An antibody Fv against a cold-shock domain protein

A tyrosine on a long loop of the target, just beyond a run of phenylalanine, alanine, glycine and valine, was the landmark of this site. The target was a cold-shock domain (CSD) protein from Oscillospiraceae, and the binder was an antibody Fv. Every structure and binding effect described here was computed, and none was measured.

Target sequence: MKGTIKFFNTKRGYGFITGEDGNDYFLHISAIESFAGVYPVGGQKVEYGEIYDAPKGKEARHVILVEQ

Starting binder: VH: EVQLVESGGGLVQPGGSLRLSCAASGFTVSDSWIHWVRQAPGQGLEWVAYINSQFGIISYADSVKGRFTISADTSKNTAYLQMNSLRAEDTAVYYCARAELYEGSGGSYTPMAYWGQGTLVTVSS VL: DIQMTQSPSSLSASVGDRVTITCRASQSFRHLLAWYQQKPGKAPKLLIYSATTLQSGVPSRFSGSRSGTDFTLTISSLQPEDFATYYCQQGGRRKAQYTFGQGTKVEIK

Computed backbone of the complex, before any changes:
Amino acid sequence: MKGTIKFFNTKRGYGFITGEDGNDYFLHISAIESFAGVYPVGGQKVEYGEIYDAPKGKEARHVILVEQ
Amino acid sequence: EVQLVESGGGLVQPGGSLRLSCAASGFTVSDSWIHWVRQAPGQGLEWVAYINSQFGIISYADSVKGRFTISADTSKNTAYLQMNSLRAEDTAVYYCARAELYEGSGGSYTPMAYWGQGTLVTVSS
Amino acid sequence: DIQMTQSPSSLSASVGDRVTITCRASQSFRHLLAWYQQKPGKAPKLLIYSATTLQSGVPSRFSGSRSGTDFTLTISSLQPEDFATYYCQQGGRRKAQYTFGQGTKVEIK
Repeated sequence: MKGTIKFFNTKRGYGFITGEDGNDYFLHISAIESFAGVYPVGGQKVEYGEIYDAPKGKEARHVILVEQ
Repeated sequence: EVQLVESGGGLVQPGGSLRLSCAASGFTVSDSWIHWVRQAPGQGLEWVAYINSQFGIISYADSVKGRFTISADTSKNTAYLQMNSLRAEDTAVYYCARAELYEGSGGSYTPMAYWGQGTLVTVSS
Repeated sequence: DIQMTQSPSSLSASVGDRVTITCRASQSFRHLLAWYQQKPGKAPKLLIYSATTLQSGVPSRFSGSRSGTDFTLTISSLQPEDFATYYCQQGGRRKAQYTFGQGTKVEIK
């Protein structure tokens, strides 16, 4: 599944992805696979492996930051 | 005033275990990116693991996955590296480091801004 | 994965020389590369972050630059305290994680 970072709050460690399906998904920094110190930035392309149905809404899981 | 002090290194036989400590002052370990980085004699730097307790995130290098465990104790402001099933190639000086969040036009990232002085681990028969 | 190739592996220079060290990444990832200095028996020290920004307290003779996937550390006029090993480091996107270059040893001629 593909999407774009809508925004990311570095201090709180969360943001949102706008999927290619037009829906927004919650992104916590712990959902980023092999995080290596480079934070998501608005407009960055991402891939995600799963949508998890949490009580507060849908969350992206197994997220990979894509440079393109 | 930020300081990190490693301890717990020593001589150990192959297959043995050691626990390294990284005692921190001037900042809170649980709110920070804490890394272990090692350097074999005469060699370059190799990242080993990190922990961020605030975000609940831990990661390991492939070379140590399944053998090493990183943890933190908030009450002691200390991070730990539990090393099991030690091998000769684990012989190195082990540094702990604090990564600091830097913001810029290219985005935000966490280089390793503060380092301890290291503790030597020797794995030898 | 991002692989870092650092060159040269070592160099000899005189005090006052201009020294250039290059780190080539197999891919660029938002140009977020750090340079570290390590003296014998000491921990590494952060010199430059985000490819070009000097860490606080680092002398202005140190500078960093980028051209594509080539990152350069320059010492404009080498001083006696600059004889050390220099490492580049860039965060990976996957299992590369925190990848250091192999180092460049700067020795007195």

Binder residues carry H: or L: for the heavy or light chain, numbered sequentially along each, and target residues carry no prefix. In the starting model, H:Trp33, H:Leu101 and H:Ser108 gathered around that tyrosine, Tyr39, while CDR-H2 reached toward Arg12 and Ile29. Each design was made from the best one so far, the incumbent, and compared with it.

The first design changed H:Tyr109 to Thr, L:Arg93 to Asn and L:Lys95 to Glu. Predicted affinity declined from the incumbent's. The tyrosine in CDR-H3 had rested on Val38, whereas the smaller threonine only grazed Tyr39 and Val41. Both CDR-L3 positions lost their faint contacts and the pose shifted, so the cost could not be assigned to one replacement.

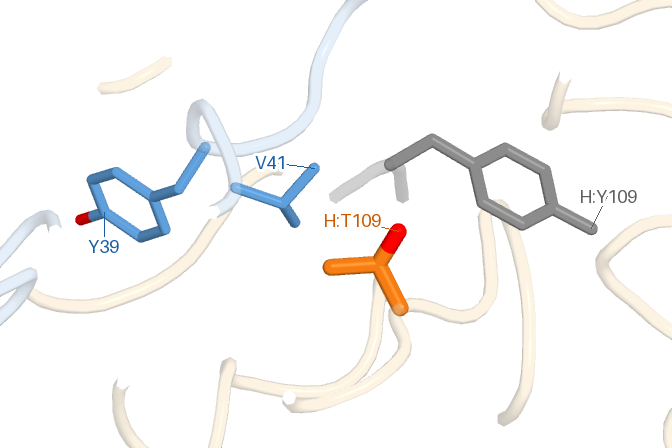
H:Tyr109 to Thr near Tyr39 and Val41, with the old binder laid onto the new pose, the old side chain gray, the new one orange and target residues blue. The close-ups each come from a single predicted structure, whose polar contacts are dashed; the text follows the consensus of the predictions, so the two can differ.

Next came H:Phe55 to Tyr with L:Gly92 to Arg. As far as binding went, the pair was predicted to be detrimental. The phenylalanine in CDR-H2 had lain against Arg12, Gly13 and Ile29, and the glycine had brushed Ala36. No reliable pose emerged, leaving open whether the added hydroxyl or the bulky, charged arginine was at fault.

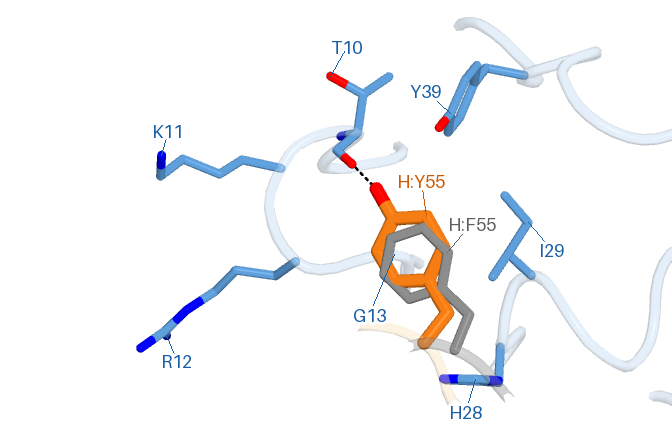
H:Phe55 to Tyr beside Arg12, Gly13 and Ile29.

The variant with H:Phe55 to Asn and L:Gly92 to Phe showed far poorer predicted binding. Its placement was also uncertain. A small amide could hardly cover the patch that the ring had occupied, though the new bulk in CDR-L3 may have contributed.

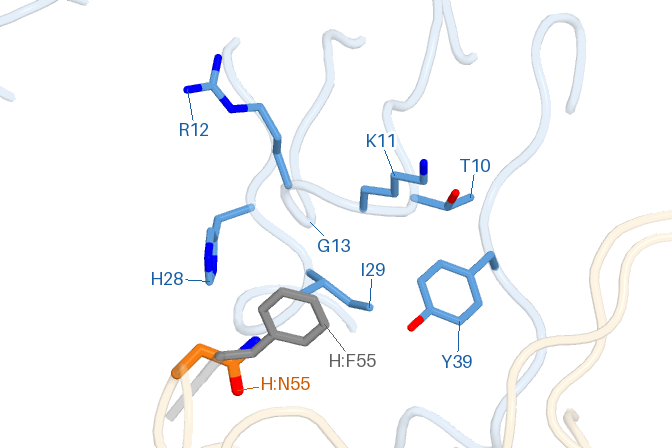
H:Phe55 to Asn, laid onto the earlier pose, near Arg12, Gly13 and Ile29.

After L:Phe29 to Asp and L:Arg30 to Trp, computed affinity stood about level with the incumbent's. These CDR-L1 replacements looked like a trade. Tryptophan gave up the arginine's hydrogen bonds to Gln44 and the Tyr39 backbone, but took over the phenylalanine's packing against Val38. Aspartate made a backbone hydrogen bond with Glu67 while bringing like charges close together. The incumbent stayed.

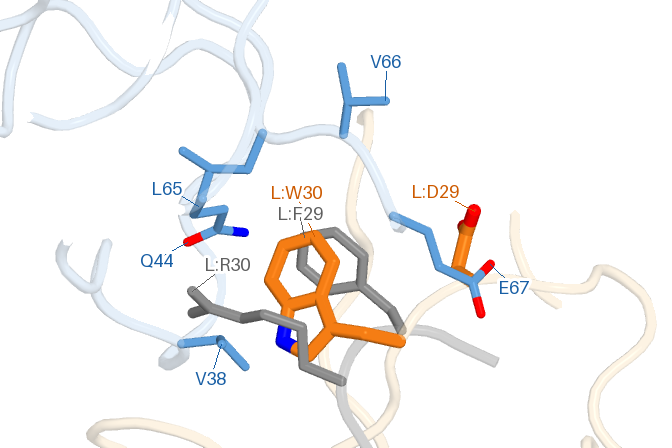
L:Arg30 to Trp and L:Phe29 to Asp near Val38, Gln44 and Glu67, with the old binder laid onto the new pose.

Changing H:Tyr50 to Asp, H:Phe55 to Tyr and H:Tyr109 to Ala was predicted to make the Fv bind far worse. H:Tyr50 had leaned on Phe35 and hydrogen-bonded to its backbone. Losing that ring and the one over Val38 plausibly removed too much nonpolar contact, but there was no dependable pose to confirm it.

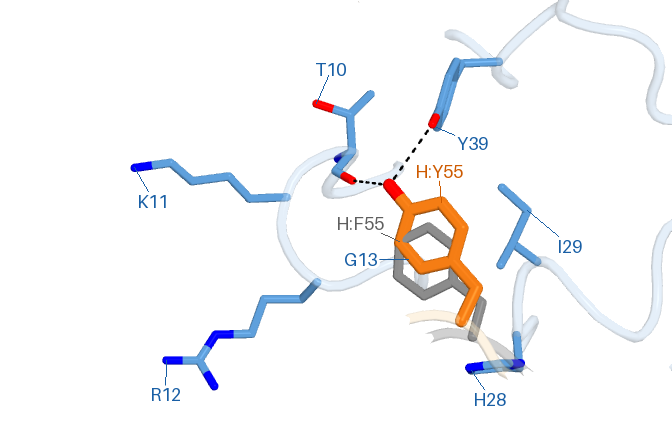
H:Phe55 to Tyr among Arg12, Gly13, Ile29 and Tyr39.

With H:Phe55 to Thr and H:Leu101 to Ser, predicted affinity declined steeply. The leucine in CDR-H3 had nestled against Tyr39. Both replacements put small polar groups where larger hydrophobic ones had met the target, a likely reason why no convincing complex formed.

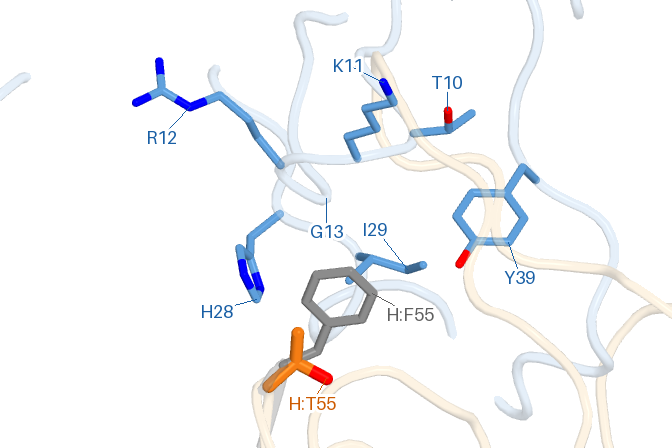
H:Phe55 to Thr, laid onto the earlier pose, beside Arg12, Gly13 and Ile29.

For binding, H:Ile57 to Val with L:Gly92 to Tyr was computed to be beneficial. Valine, in CDR-H2, kept the isoleucine's contact with Ser30 but not with Ile29, and tyrosine only skimmed Ala36, as glycine had. Elsewhere L:Ala96 gained a backbone-to-backbone hydrogen bond with Glu33, while some contacts with Phe35, Val38 and Tyr39 lapsed. The new bond may have helped, but the contacts gave no clear explanation. This design became the incumbent.

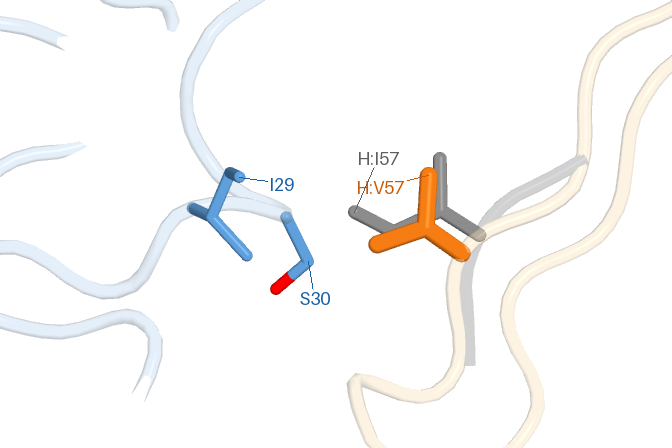
H:Ile57 to Val beside Ile29 and Ser30.

The design carrying H:Trp33 to Val and L:Tyr98 to Lys showed much poorer modelled binding. The tryptophan in CDR-H1 had spanned Ile29, Phe35 and Tyr39, hydrogen-bonding to the last. The tyrosine in CDR-L3 had covered Ala36 and bonded to the backbone of Ala36 and Gly37. The new pose was unreliable, but valine presumably lacked the reach, and lysine brought charge to a nonpolar spot.

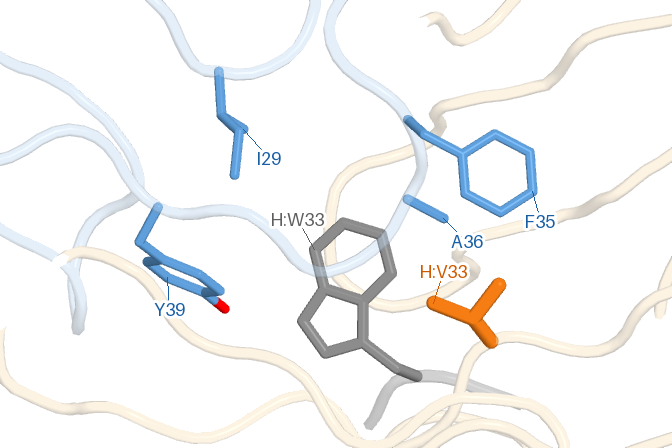
H:Trp33 to Val facing Ile29, Phe35 and Tyr39.

After H:Tyr109 to Phe, L:Ser28 to Asp and L:Tyr92 to Phe, expected affinity stood below the incumbent's. Position 109 still lay on Val38, position 92 remained marginal, and H:Tyr50 regained its packing against Phe35. However, the bond between L:Ala96 and Glu33 disappeared, and the aspartate sat at the fringe of the similarly charged Glu67. Either could have mattered.

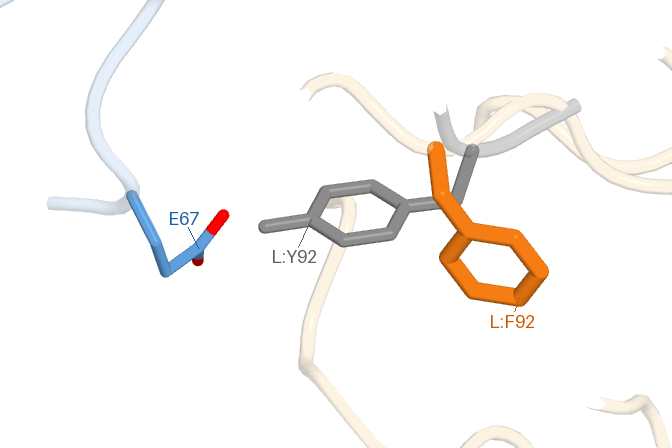
L:Tyr92 to Phe, with the target's Glu67 drawn.

Replacing H:Tyr109 with Lys and L:Tyr98 with Ile made the Fv bind far worse, by prediction. The rings that had covered Val38 and Ala36 went together, along with the hydroxyl able to bond to the loop's backbone. With no trustworthy pose, their shares of the loss could not be separated.

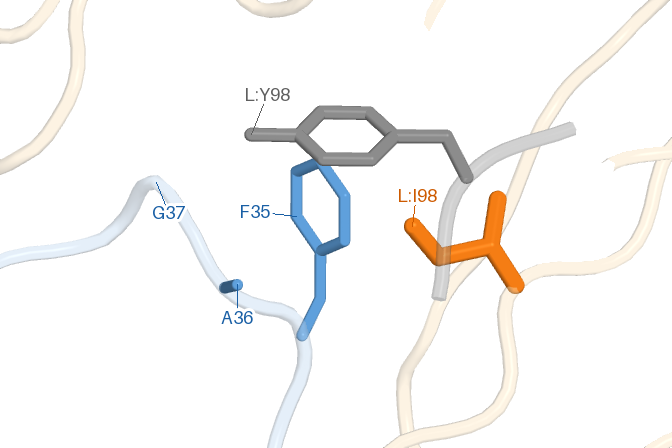
L:Tyr98 to Ile near Phe35, Ala36 and Gly37.

Then came H:Gly107 to Gln and H:Ser108 to Arg, and predicted affinity improved on the incumbent's. Arginine preserved the serine's packing and backbone pairing with Tyr39. It also stretched across Thr10 and Val41 and hydrogen-bonded to the backbone of Phe8 and Pro40, as suits a long side chain tipped with donors. H:Leu101 picked up Thr10 too. Glutamine, like glycine, made no lasting contact, so arginine was the likelier contributor, though it was never tested alone. Both were carried forward.

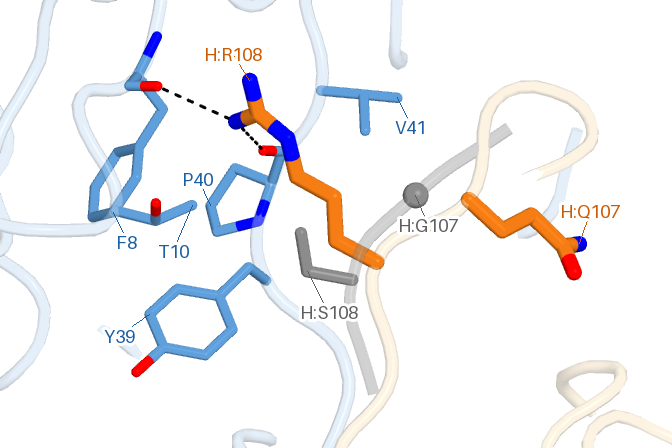
H:Ser108 to Arg and H:Gly107 to Gln, with Phe8, Thr10, Tyr39, Pro40 and Val41.

The pairing of L:Tyr92 to Leu and L:Lys95 to Glu was modelled as detrimental to binding. Both positions had touched the target only lightly, and still did. Their neighbours suffered more: L:Arg94 lost its salt bridge to Glu47 and its contact with Ile64, and L:Ala96 lost Glu33. Reversing a charge near acidic Glu33 may have unsettled CDR-L3.

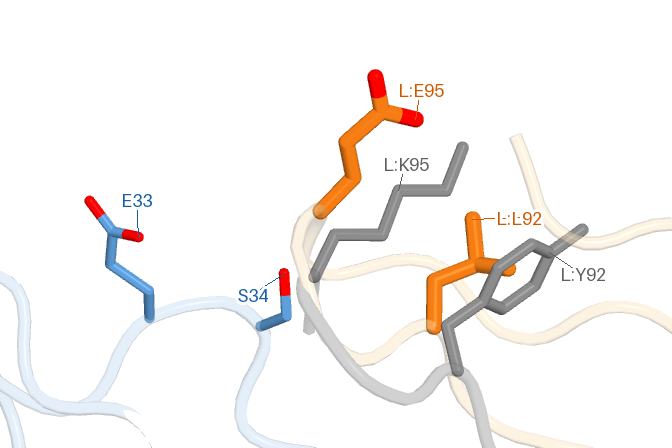
L:Tyr92 to Leu and L:Lys95 to Glu near Glu33 and Ser34.

The variant with H:Gly106 to Val and H:Tyr109 to Arg showed far poorer computed binding. The glycine had just reached Val41, and the tyrosine had covered Val38. Valine may have restricted CDR-H3, and arginine may have been a poor partner for a nonpolar side chain, but the pose was too uncertain to tell.

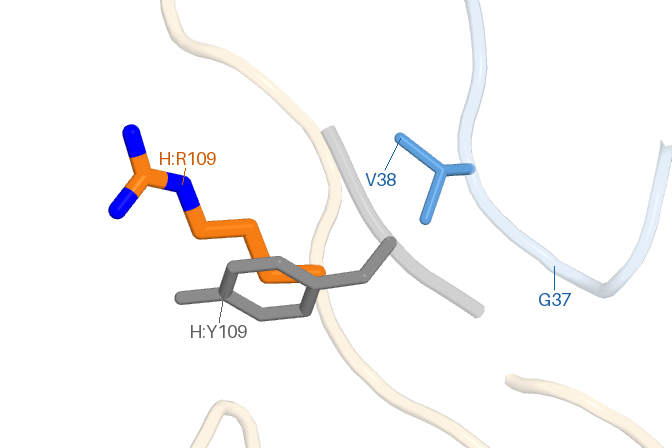
H:Tyr109 to Arg, laid onto the earlier pose, beside Gly37 and Val38.

Predicted affinity after L:Phe29 to Arg and L:Lys95 to His stood below the incumbent's. The phenylalanine had grazed Glu67, but arginine made no salt bridge there and merely brushed Val66. Histidine kept only the lysine's faint contact with Glu33, and L:Tyr98 lost its bond to the Ala36 backbone. These small changes explained the result only loosely.

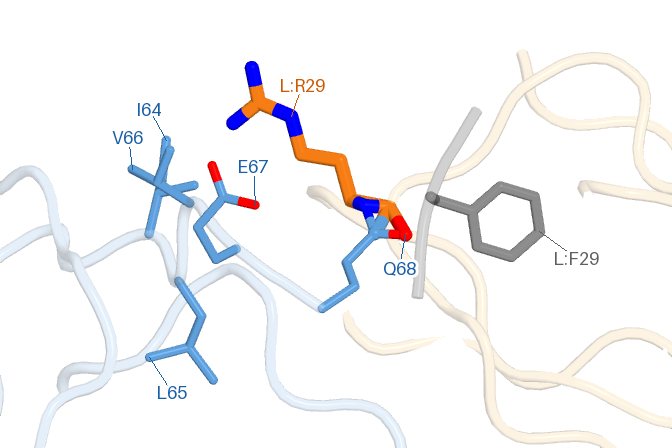
L:Phe29 to Arg near Val66 and Glu67.

Changing H:Tyr50 to Trp and H:Val57 to Phe was expected to make the Fv bind much worse. Tryptophan lay against Phe35 but lost the tyrosine's backbone hydrogen bond. Phenylalanine added Ile29 and Phe35 to the valine's contact with Ser30, and CDR-L3 gained contacts too. Yet H:Trp33 came away from Ile29, and H:Phe55 from Arg12 and Tyr39. The larger rings seemed to have displaced better-placed neighbours.

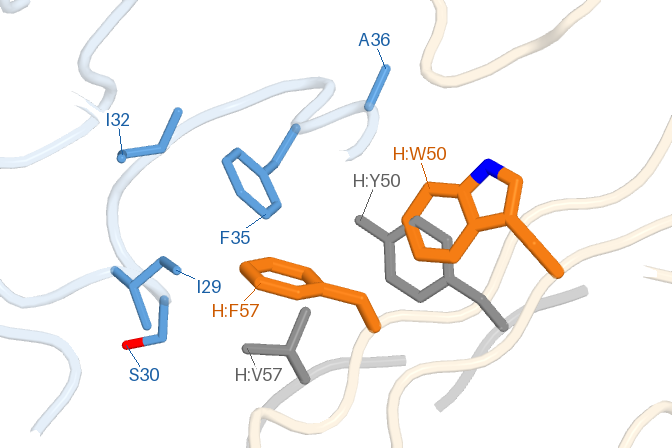
H:Val57 to Phe and H:Tyr50 to Trp beside Ile29, Ser30 and Phe35.

With L:Leu32 to Arg, L:Gly91 to Pro and L:Tyr98 to Leu, predicted affinity rose above the incumbent's. Arginine, in CDR-L1, kept the leucine's packing on Val38 and added a salt bridge to Glu67. Proline settled against Ala36, which glycine had hardly reached. Leucine stayed on Ala36 without the tyrosine's hydrogen bonds, so those were dispensable in this setting. All three were kept, with none isolated as the cause.

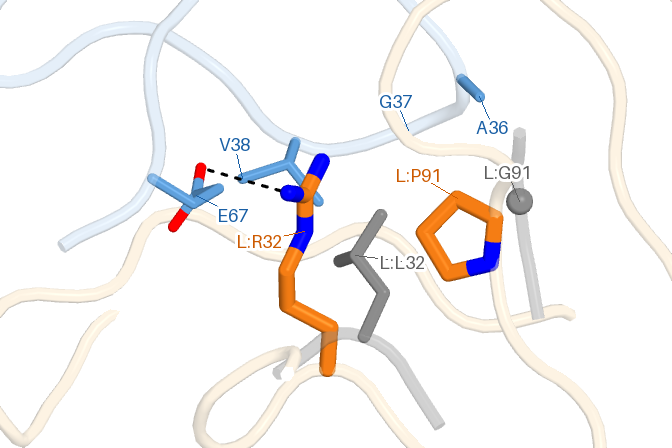
L:Leu32 to Arg and L:Gly91 to Pro, with Ala36, Gly37, Val38 and Glu67.

That design was the best overall, with a confidently modelled interface and far better predicted binding than the start. It carried the new H:Val57, H:Gln107, H:Arg108, L:Arg32, L:Pro91, L:Tyr92 and L:Leu98.

Final binder: VH: EVQLVESGGGLVQPGGSLRLSCAASGFTVSDSWIHWVRQAPGQGLEWVAYINSQFGVISYADSVKGRFTISADTSKNTAYLQMNSLRAEDTAVYYCARAELYEGSGQRYTPMAYWGQGTLVTVSS VL: DIQMTQSPSSLSASVGDRVTITCRASQSFRHRLAWYQQKPGKAPKLLIYSATTLQSGVPSRFSGSRSGTDFTLTISSLQPEDFATYYCQQPYRRKAQLTFGQGTKVEIK

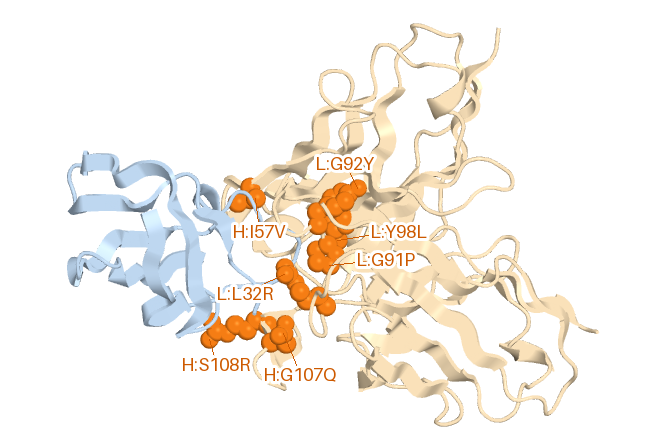
The whole final complex, with the target pale blue, the binder pale orange and side chains that differ from the start shown as orange spheres.

What the predictions favored, then, was nonpolar cover for the loop from Phe35 to Tyr39, with hydrogen bonds to its backbone. That meant H:Trp33 and H:Leu101 against Tyr39, H:Tyr50 bonding to Phe35, H:Thr110 pairing with Gly37, H:Tyr109 on Val38, and L:Pro91 and L:Leu98 on Ala36. Beside the loop, they favored H:Phe55 over Arg12, Gly13 and Ile29, with a modest aliphatic side chain at H:57. Arginine suited positions where it could both pack and find a polar partner: H:108 toward the backbone of Phe8 and Pro40, L:32 toward Glu67, and L:94 toward Glu47.

The predictions went against designs that replaced H:Trp33, H:Phe55 or H:Tyr109, enlarged H:50 and H:57 together, or gave up L:Lys95. Since every replacement came with others, those cautions applied most firmly to the combinations tried.